# Mutating an antibody Fv against the methyltransferase RsmD

An aspartate in a surface loop, followed directly by glycine and asparagine, marks this site on RsmD, a 16S rRNA (guanine(966)-N(2))-methyltransferase from a Geminicoccaceae bacterium. Nearby lie a helix and strands bearing both hydrophobic and charged residues. All structures and binding effects here are computed, and none has been tested experimentally.

Target: MTAPRIIAGRLKNRRVKVPEGNLIRPTAERMREALFSILGAEIEGARFLDLFAGSGAIGLEALSRGASTATFVEQDPAALAALRDTIRRLGVEREARVIGRDARNLGHAHDVFDLVYADPPYRSGLHATTLDGLRQGGWIDGNSLCVTERAAEEEVASCAGFMLVDDRRYGAGCVSFYRLI

Starting Fv: VH: EVQLQESGPSLVKPSQTLSLTCSVTGDSITRFGWSWIRKFPGNKLEYMGYIFLLRATFYHPSLKSRISITRDTSKNQHYLQLSSVTTEDTATYYCANYRQDYWGEGTLVTVSA VL: DIVLTQSPATLSVTPGDSVSLSCRASQSVGSKLHWYQQKSHESPRLLIKYVDELESGIPSRFSGSGSGTDFTLSINSVETEDFGMYFCQQSHSVPKTFGGGTKLEIK

A model of the two together, with the target as the first chain:
């Protein structure tokens, strides 16, 4: 199994460590490339939040493409260890922050994020509660874009206080884009 | 480098529709959310609304019945239409990206009978 | 809508003076308060986001402080290029709203 690679930016072609003993569904390289093409210049200077970070491939891609910071939320000890090791190996400790927390119970934020990616386990039904937690905890504001990933057969989430602004399918997975209303 | 430029009429009569164009260079309009903001005489700024990706829009509630923001990806432009204008719509109109760190130069529109 | 009240409306100073501009919100916006500068015949320019985060290219003589409902923009040793309008904006609630502005002018 080949570890995920960074597709573009200053960390292009660097490999991301896959944590041992974790059941991590790798985000397809095609989906990651399409996502970041859509985000375009929104990445530059952005404060990025990678919820359910897993290996951290999404948040590390954001850093590579010019995000000013990336914060990774992950609770699994093996995933946290691998992620911290990758951050050190890639030399991005100053821009990366790791929070060992359950993304389902975020609490109150210390920072507001411009871009949020949430990739909970497929078919877990966690998208609406995750969006609501971001809003209630102050993790986002009227400038923020929230992106969720789901299996293609799952219903797109509806969450009070959010507007679905785009929904894209990439094979077996979909990404949905939300803003506060 | 992303650059924005507003264009359109400088004078509009009451009850007509105000139509403005924002031309974008340096990036594709399909990658950003794009906003319109106006500044009234007396320096009051008002966030009017935005358009994002697949033409999803948000409009300020006070303008919702009169405003339309659209785009043309082949021309790399987005547009503001404001119907049924009154003299109270006299303002300098700016286009900006969603996070408002790129602004156009602004265009003054006077609504006069 | 959240109303932002800026004071003073006009502030007349000599270059070299240090100044503080106030922005008060009608309800808490937490740290979701931003500052814009608009010089004569120019577009607004983002100076500071989220209370105290200086934008790239903005001189270090600008700083911000505050939380909740009370916010301050400070300019240490005003330069001639700093004269113009200053606006606060909140992004806590939609619609995003601006303050009425403070005009910084030469005495």
């Amino acid at each position: 199994m080949t570890a995920p690679r960074i597709i573009a930016g200053r960390l292009k072609n660097r490999r991301v460590k896959v944590p041992e003993g974790n059941l991590i569904r790798p985000t397809a390289e095609r989906m990651r490339e399409a996502l970041f093409s859509i985000l375009g210049a929104e990445i530059e200077g952005a404060r990025f939040l990678d919820l359910f970070a897993g290996s951290g491939a999404i948040g590390l891609e954001a850093l590579s493409r010019g995000a000013s910071t990336a914060t990774f939320v992950e609770q699994d000890p093996a995933a946290l260890a691998a992620l911290r090791d990758t951050i050190r190996r890639l030399g991005v400790e100053r821009e990366a922050r790791v929070i060992g927390r359950d993304a389902r119970n975020l609490g109150h934020a210390h920072d507001v994020f411009d871009l949020v990616y949430a990739d909970p386990p497929y078919r877990s039904g966690l998208h609406a509660t995750t969006l609501d937690g971001l809003r209630q905890g102050g993790w986002i504001d009227g400038n923020s874009l929230c992106v969720t990933e789901r299996a293609a057969e799952e219903e797109v989430a509806s969450c009070a206080g959010f507007m679905l602004v785009d929904d894209r399918r990439y094979g077996a997975g979909c990404v949905s884009f939300y803003r506060l209303i | 480098e992303v650059q924005l430029q507003e264009s359109g009429p400088s004078l509009v009569k009451p009850s007509q529709t105000l139509s403005l164009t924002c031309s974008v260079t340096g990036d594709s309009i399909t990658r950003f959310g794009w906003s319109w903001i106006r500044k009234f005489p007396g320096n009051k700024l008002e966030y009017m609304g935005y358009i994002f990706l697949l033409r999803a829009t948000f409009y300020h509630p006070s303008l919702k019945s009169r405003i339309s923001i659209t785009r043309d990806t082949s021309k790399n432009q987005h547009y503001l239409q404001l119907s049924s204008v009154t003299t109270e719509d006299t303002a300098t109109y700016y286009c900006a990206n969603y996070r408002q760190d790129y602004w156009g130069e602004g265009t003054l529109v006077t609504v006069s009978a | 809508d959240i109303v932002l009240t800026q004071s003073p409306a006009t502030l007349s100073v000599t270059p070299g003076d240090s100044v503080s501009l106030s922005c008060r919100a009608s309800q808490s916006v937490g740290s979701k308060l931003h500052w814009y500068q608009q010089k004569s015949h120019e577009s607004p320019r983002l100076l500071i986001k989220y209370v105290d985060e200086l934008e790239s290219g903005i001189p270090s003589r600008f700083s911000g402080s505050g939380s909740g409902t009370d916010f301050t923009l400070s300019i240490n040793s005003v330069e001639t290029e700093d004269f113009g309008m200053y606006f606060c904006q909140q992004s806590h609630s939609v619609p995003k709203t601006f303050g009425g502005g403070t005009k910084l002018e030469i005495k």

Numbering is sequential along each chain. Antibody residues are marked heavy-chain or light-chain, and their contact partners belong to the target.

## Heavy-chain Leu53 to Phe and Leu54 to Ser

In CDR-H2, heavy-chain Leu53 rests against Ile38 and Asp166, and heavy-chain Leu54 against Asp166. The predicted effect of the pair on binding is positive, making this design the current lead.

The phenylalanine additionally reaches Val165 and Phe177, while the serine hydrogen-bonds to the Val165 backbone. The ring plausibly fills more hydrophobic space between helix and sheet, though either mutation could supply the gain.

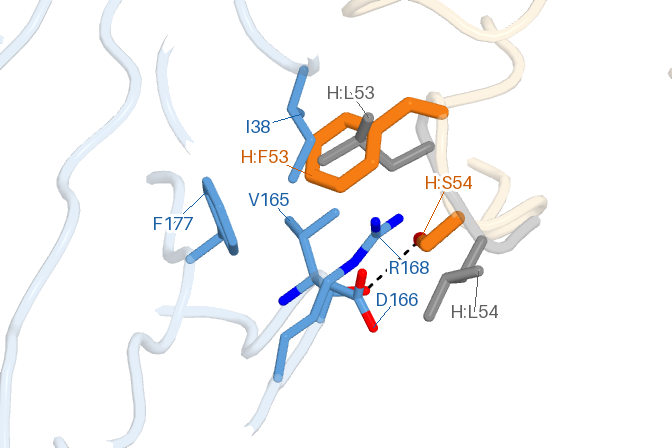
Heavy-chain Leu53 to Phe and Leu54 to Ser near Ile38, Val165, Asp166 and Phe177, with old side chains gray, new ones orange and target residues blue. Here and below, any dashes link polar atoms that lie close in one sampled model; the description keeps to bonds found in a majority of the models.

## Heavy-chain Tyr98 to Leu; light-chain Ser91 to Thr and Val94 to Leu

Heavy-chain Tyr98, in CDR-H3, hydrogen-bonds to Arg179 and the Gly142 backbone. In CDR-L3, light-chain Ser91 bonds to Asp141 and Gly142, and light-chain Val94 touches Ile181. The modelled complex binds less tightly than the current lead, which stands.

Both light-chain replacements keep their contacts, but heavy-chain Leu98 finds no stable partner. Losing the tyrosine's reach and hydroxyl is the likeliest cost.

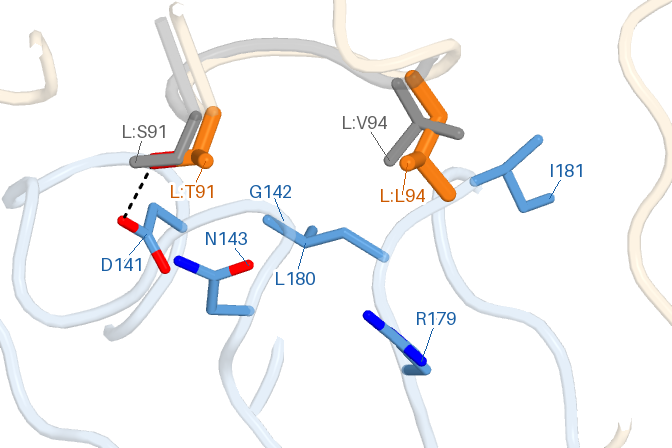
Light-chain Ser91 to Thr and Val94 to Leu, with Asp141, Gly142 and Ile181.

## Heavy-chain Asp27 to Glu and Tyr50 to Pro; light-chain Lys32 to Arg

Heavy-chain Asp27 grazes Ala41, heavy-chain Tyr50 hydrogen-bonds to Arg179, and light-chain Lys32 lies against Val112, Gly138 and Asp141. This design is predicted to engage the target far less tightly than the current lead and is dropped.

It has no reliable docked structure, so contacts cannot explain the result. Proline might distort the strand leading into CDR-H2.

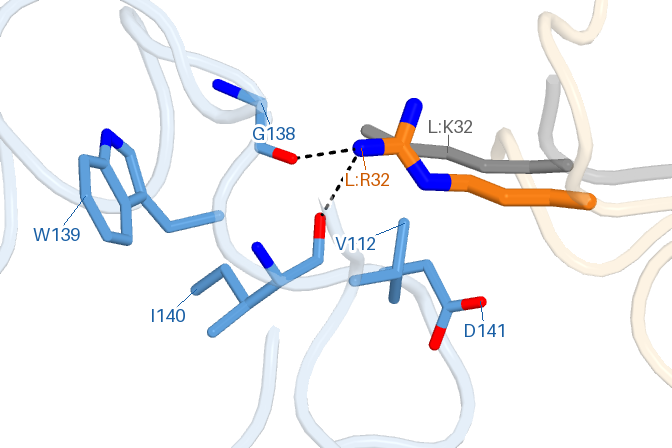
Light-chain Lys32 to Arg, with Val112, Gly138, Ile140 and Asp141.

## Heavy-chain Gly33 to Phe; light-chain Val94 to Leu

Heavy-chain Gly33, in CDR-H1, makes no lasting contact, and light-chain Val94 touches Ile181. The computed effect on binding is negative, so neither mutation is kept.

The new ring reaches Glu42 and Leu145, and the leucine still meets Ile181. However, heavy-chain Phe53 and Ser54 lose packing against Val165, and heavy-chain Tyr98 loses its Arg179 bond. Added bulk may displace the neighbours.

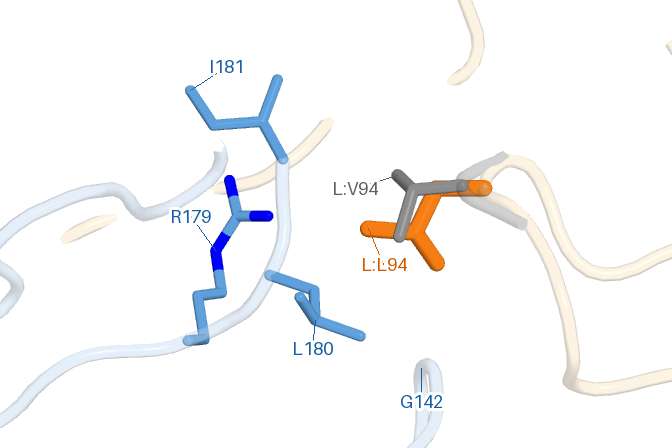
Light-chain Val94 to Leu, with Leu180 and Ile181.

## Heavy-chain Gln100 to Lys; light-chain His92 to Leu and Pro95 to Leu

Heavy-chain Gln100 and light-chain Pro95 have no steady partners, while light-chain His92 brushes Asp141 and Gly142. The complex is predicted to bind more tightly and becomes the current lead.

The lysine hydrogen-bonds to the Glu44 backbone. Neither leucine makes much contact, but light-chain Ser93 now meets Ile181, and light-chain Val94 pairs backbone to backbone with Leu180. CDR-L3 may have settled differently against the target's C-terminus, although no single mutation can be credited.

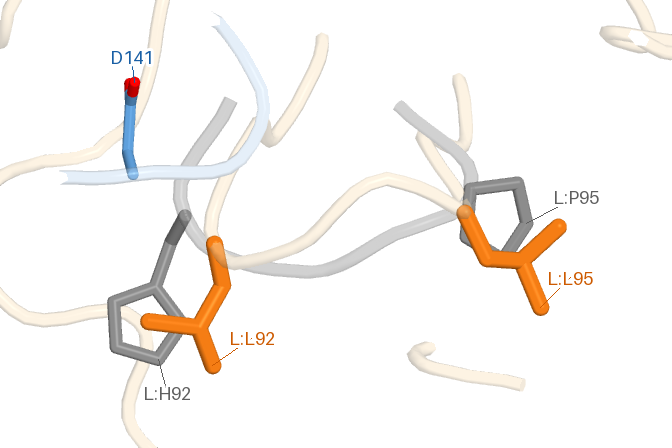
Light-chain His92 to Leu and Pro95 to Leu, with Asp141.

## Heavy-chain Phe53 to Tyr; light-chain Leu92 to Asn and Val94 to Pro

Heavy-chain Phe53 now contacts Ile38, Leu145, Val165, Asp166 and Phe177. Light-chain Leu92 skims the Asp141 loop, and light-chain Val94 bonds to Leu180. The design is expected to engage far less tightly than the current lead and is set aside.

The tyrosine hydrogen-bonds to Asp166 but gives up Leu145, Val165 and Phe177. The proline, lacking an amide hydrogen, loses the Leu180 bond, while the asparagine changes little. Either loss could matter.

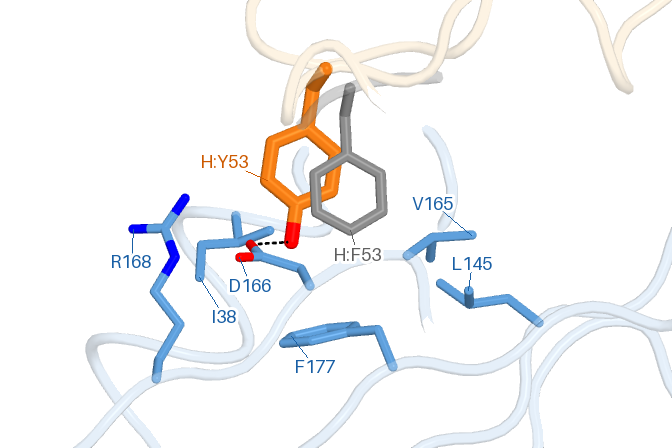
Heavy-chain Phe53 to Tyr, with Ile38, Leu145, Val165, Asp166 and Phe177.

## Heavy-chain Ser54 to Asp; light-chain Ser31 to Thr and Ser91 to Thr

Heavy-chain Ser54 bonds to the Val165 backbone beside Asp166. Light-chain Ser31 grazes Val112, and light-chain Ser91 holds Asp141 and Gly142. The predicted effect is strongly negative, leaving the current lead unchanged.

Both threonines preserve the old contacts, but the aspartate disengages, perhaps repelled by Asp166. The backbone bond from light-chain Val94 to Leu180 also disappears.

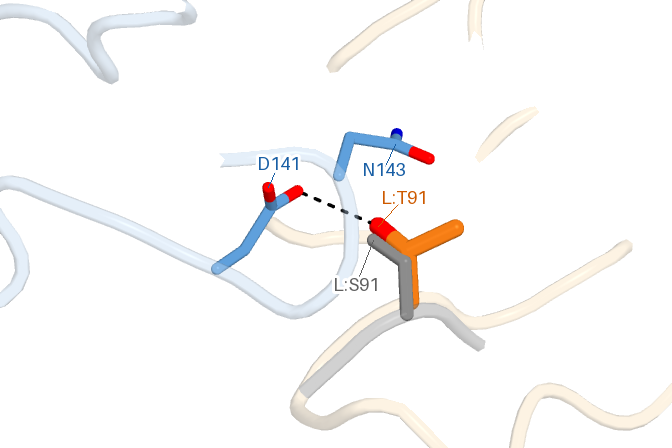
Light-chain Ser91 to Thr, with Asp141 and Asn143.

## Light-chain Tyr50 to Ile and Ser91 to Thr

Both original residues hydrogen-bond to Asp141, and light-chain Tyr50, in CDR-L2, also covers Val112. The modelled complex binds far less tightly than the current lead and goes no further.

The isoleucine touches Arg47 and Val112 but cannot bond to Asp141, a plausible penalty. The threonine keeps its bonds, yet every design containing it has lost ground, so it may contribute.

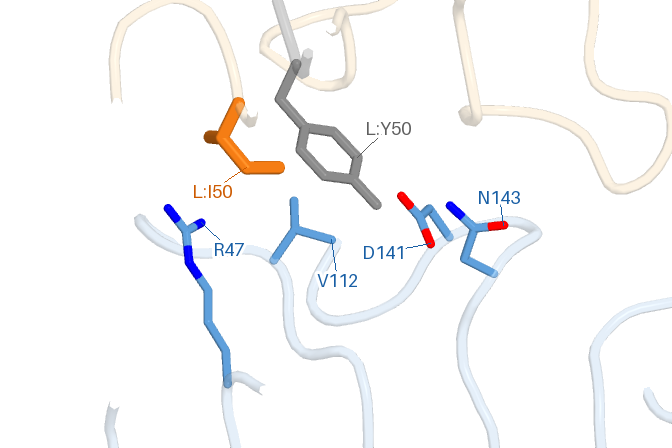
Light-chain Tyr50 to Ile, with Arg47, Val112 and Asp141.

## Heavy-chain Ala56 to Leu and Arg99 to Lys; light-chain Tyr50 to Arg

Heavy-chain Ala56 sits on Val165, heavy-chain Arg99 forms salt bridges with Glu42 and Asp114, and light-chain Tyr50 bonds to Asp141. Predicted engagement is far weaker than for the current lead, which remains.

The model cannot place this Fv with confidence, leaving the cause unresolved.

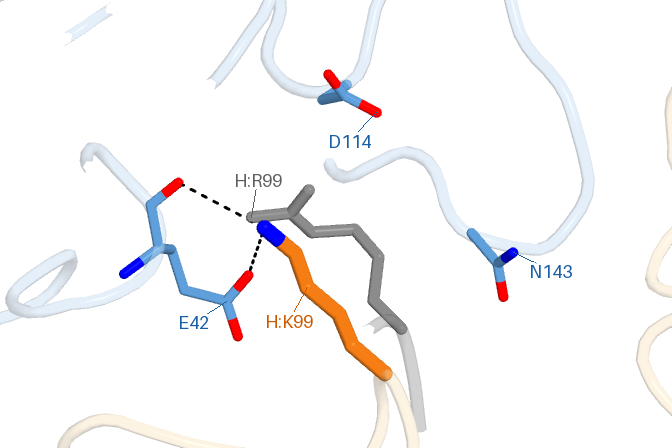
Heavy-chain Arg99 to Lys, with Glu42, Asp114 and Asn143.

## Heavy-chain Arg31 to Ser, Phe32 to Leu and Ser54 to Thr

Heavy-chain Arg31 touches Gly40, heavy-chain Phe32 lies on Ala41 and Glu42, and heavy-chain Ser54 bonds to Val165. The computed effect on binding is negative, and the current lead holds.

The new serine hydrogen-bonds to Glu42, and the leucine reaches Leu39 and Leu145. The threonine keeps its backbone bond, but it and heavy-chain Phe53 and Ala56 stop packing against Val165. Its extra methyl may nudge CDR-H2 off the strand.

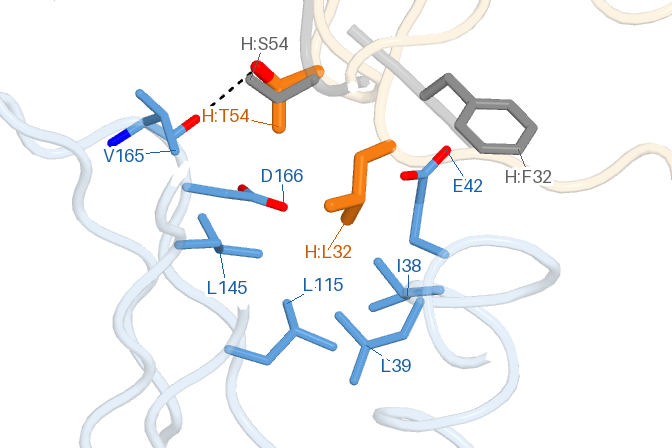
Heavy-chain Phe32 to Leu and Ser54 to Thr, with Leu39, Glu42, Leu145 and Val165.

## Heavy-chain Phe53 to Val and Arg99 to His; light-chain Ser91 to Arg

Heavy-chain Phe53 occupies the patch around Ile38 and Phe177, heavy-chain Arg99 pairs with Glu42 and Asp114, and light-chain Ser91 bonds to Asp141. The complex is predicted to bind far less tightly than the current lead and is discarded.

The valine hardly reaches Ile38, the histidine forms neither salt bridge, and the new arginine retains only the Gly142 backbone bond. The damage is probably shared.

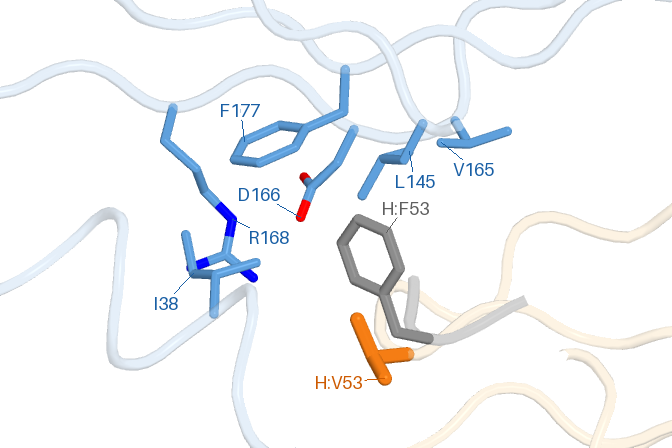
Heavy-chain Phe53 to Val, with Ile38, Val165 and Phe177.

## Heavy-chain Phe52 to Ile; light-chain Ser91 to Gly

Heavy-chain Phe52 spans Met163, Val165 and Arg179, while light-chain Ser91 holds Asp141 and Gly142. This design is expected to engage far less tightly, so the current lead stays.

The isoleucine keeps only Val165, and the glycine only the Gly142 backbone bond. Both the ring's breadth and the serine's hydroxyl may be missed.

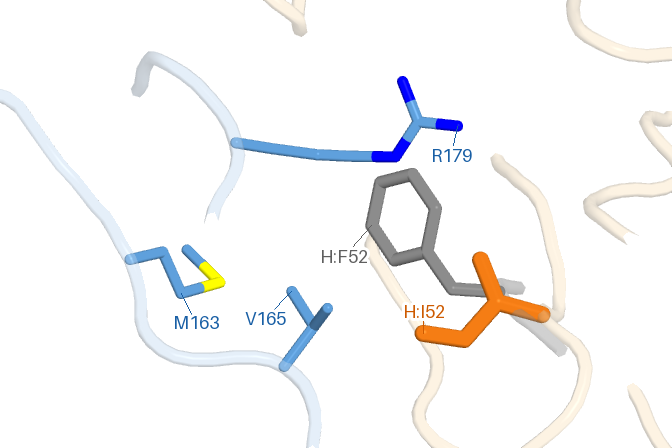
Heavy-chain Phe52 to Ile, with Met163, Val165 and Arg179.

## Heavy-chain Arg31 to Ser and Phe32 to Leu; light-chain Lys96 to Tyr

Heavy-chain Arg31 and Phe32 touch the stretch from Gly40 to Glu42, and light-chain Lys96 hydrogen-bonds to Asn143. The predicted effect is positive, and this design becomes the current lead.

The serine scarcely touches Glu42, while the leucine nestles against Ile38, Leu39, Glu42 and Leu145. The tyrosine hydrogen-bonds to Asn143, Arg179 and the Gly142 backbone. The same CDR-H1 pair lost ground alongside heavy-chain Thr54, suggesting that the tyrosine helps, the threonine hurts, or both.

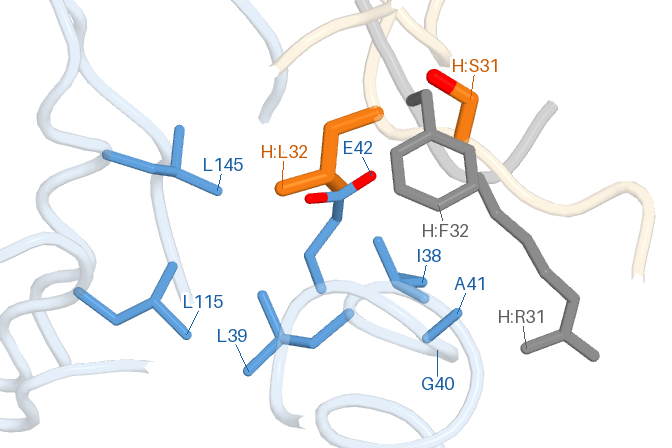
Heavy-chain Arg31 to Ser and Phe32 to Leu, with Ile38, Leu39, Glu42 and Leu145.

## Heavy-chain Ala56 to Phe, Tyr98 to Asn and Arg99 to Gly

Heavy-chain Ala56 touches Val165, heavy-chain Tyr98 contacts Glu42, Asn143 and Arg179, and heavy-chain Arg99 forms a salt bridge with Glu42. The modelled complex binds less tightly than the current lead and is not kept.

The phenylalanine adds Met163, but the asparagine and glycine largely lose touch with the target. Extra packing apparently cannot offset the CDR-H3 losses.

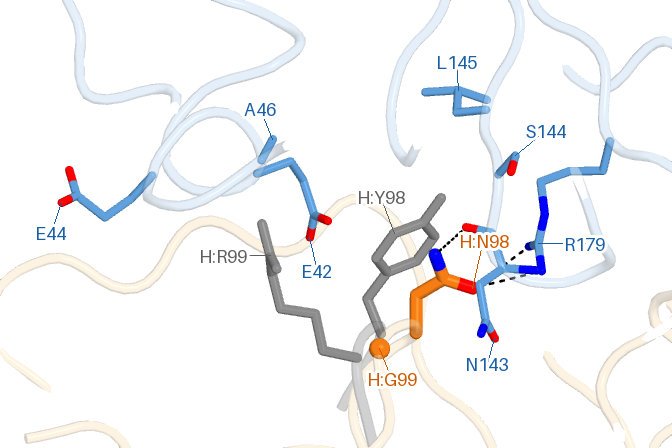
Heavy-chain Tyr98 to Asn and Arg99 to Gly, with Glu42, Asn143 and Arg179.

## What the predictions favor

The best design combines heavy-chain Ser31, Leu32, Phe53, Ser54 and Lys100 with light-chain Leu92, Leu95 and Tyr96. Its interface is confidently modelled, and it is predicted to bind far better than the starting Fv.

Final Fv: VH: EVQLQESGPSLVKPSQTLSLTCSVTGDSITSLGWSWIRKFPGNKLEYMGYIFFSRATFYHPSLKSRISITRDTSKNQHYLQLSSVTTEDTATYYCANYRKDYWGEGTLVTVSA VL: DIVLTQSPATLSVTPGDSVSLSCRASQSVGSKLHWYQQKSHESPRLLIKYVDELESGIPSRFSGSGSGTDFTLSINSVETEDFGMYFCQQSLSVLYTFGGGTKLEIK

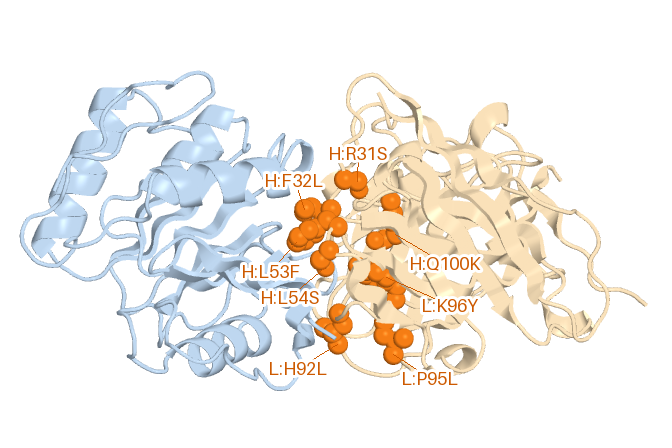
The final complex, with the target pale blue, the Fv pale orange and side chains that differ from the start as orange spheres.

Since mutations came in groups, individual preferences are inferred. On the hydrophobic surface around Ile38, Val165 and Phe177, the predictions favor heavy-chain Phe52 and Phe53 beside a small, neutral heavy-chain Ser54, with heavy-chain Leu32 reaching Leu145. The loop from Asp141 to Asn143 suits hydroxyl-bearing side chains: light-chain Tyr50, Ser91 and Tyr96, and heavy-chain Tyr98. Heavy-chain Arg99 supplies a long, positive partner for Glu42, and light-chain Val94 offers its backbone to Leu180.

The models argue against replacing those aromatic rings with smaller side chains, adding bulk at heavy-chain 33, placing an acid beside Asp166, or introducing proline at heavy-chain 50 or light-chain 94. Even conservative swaps at heavy-chain 53 and 54 or light-chain 91 appear only in designs with weaker predicted binding.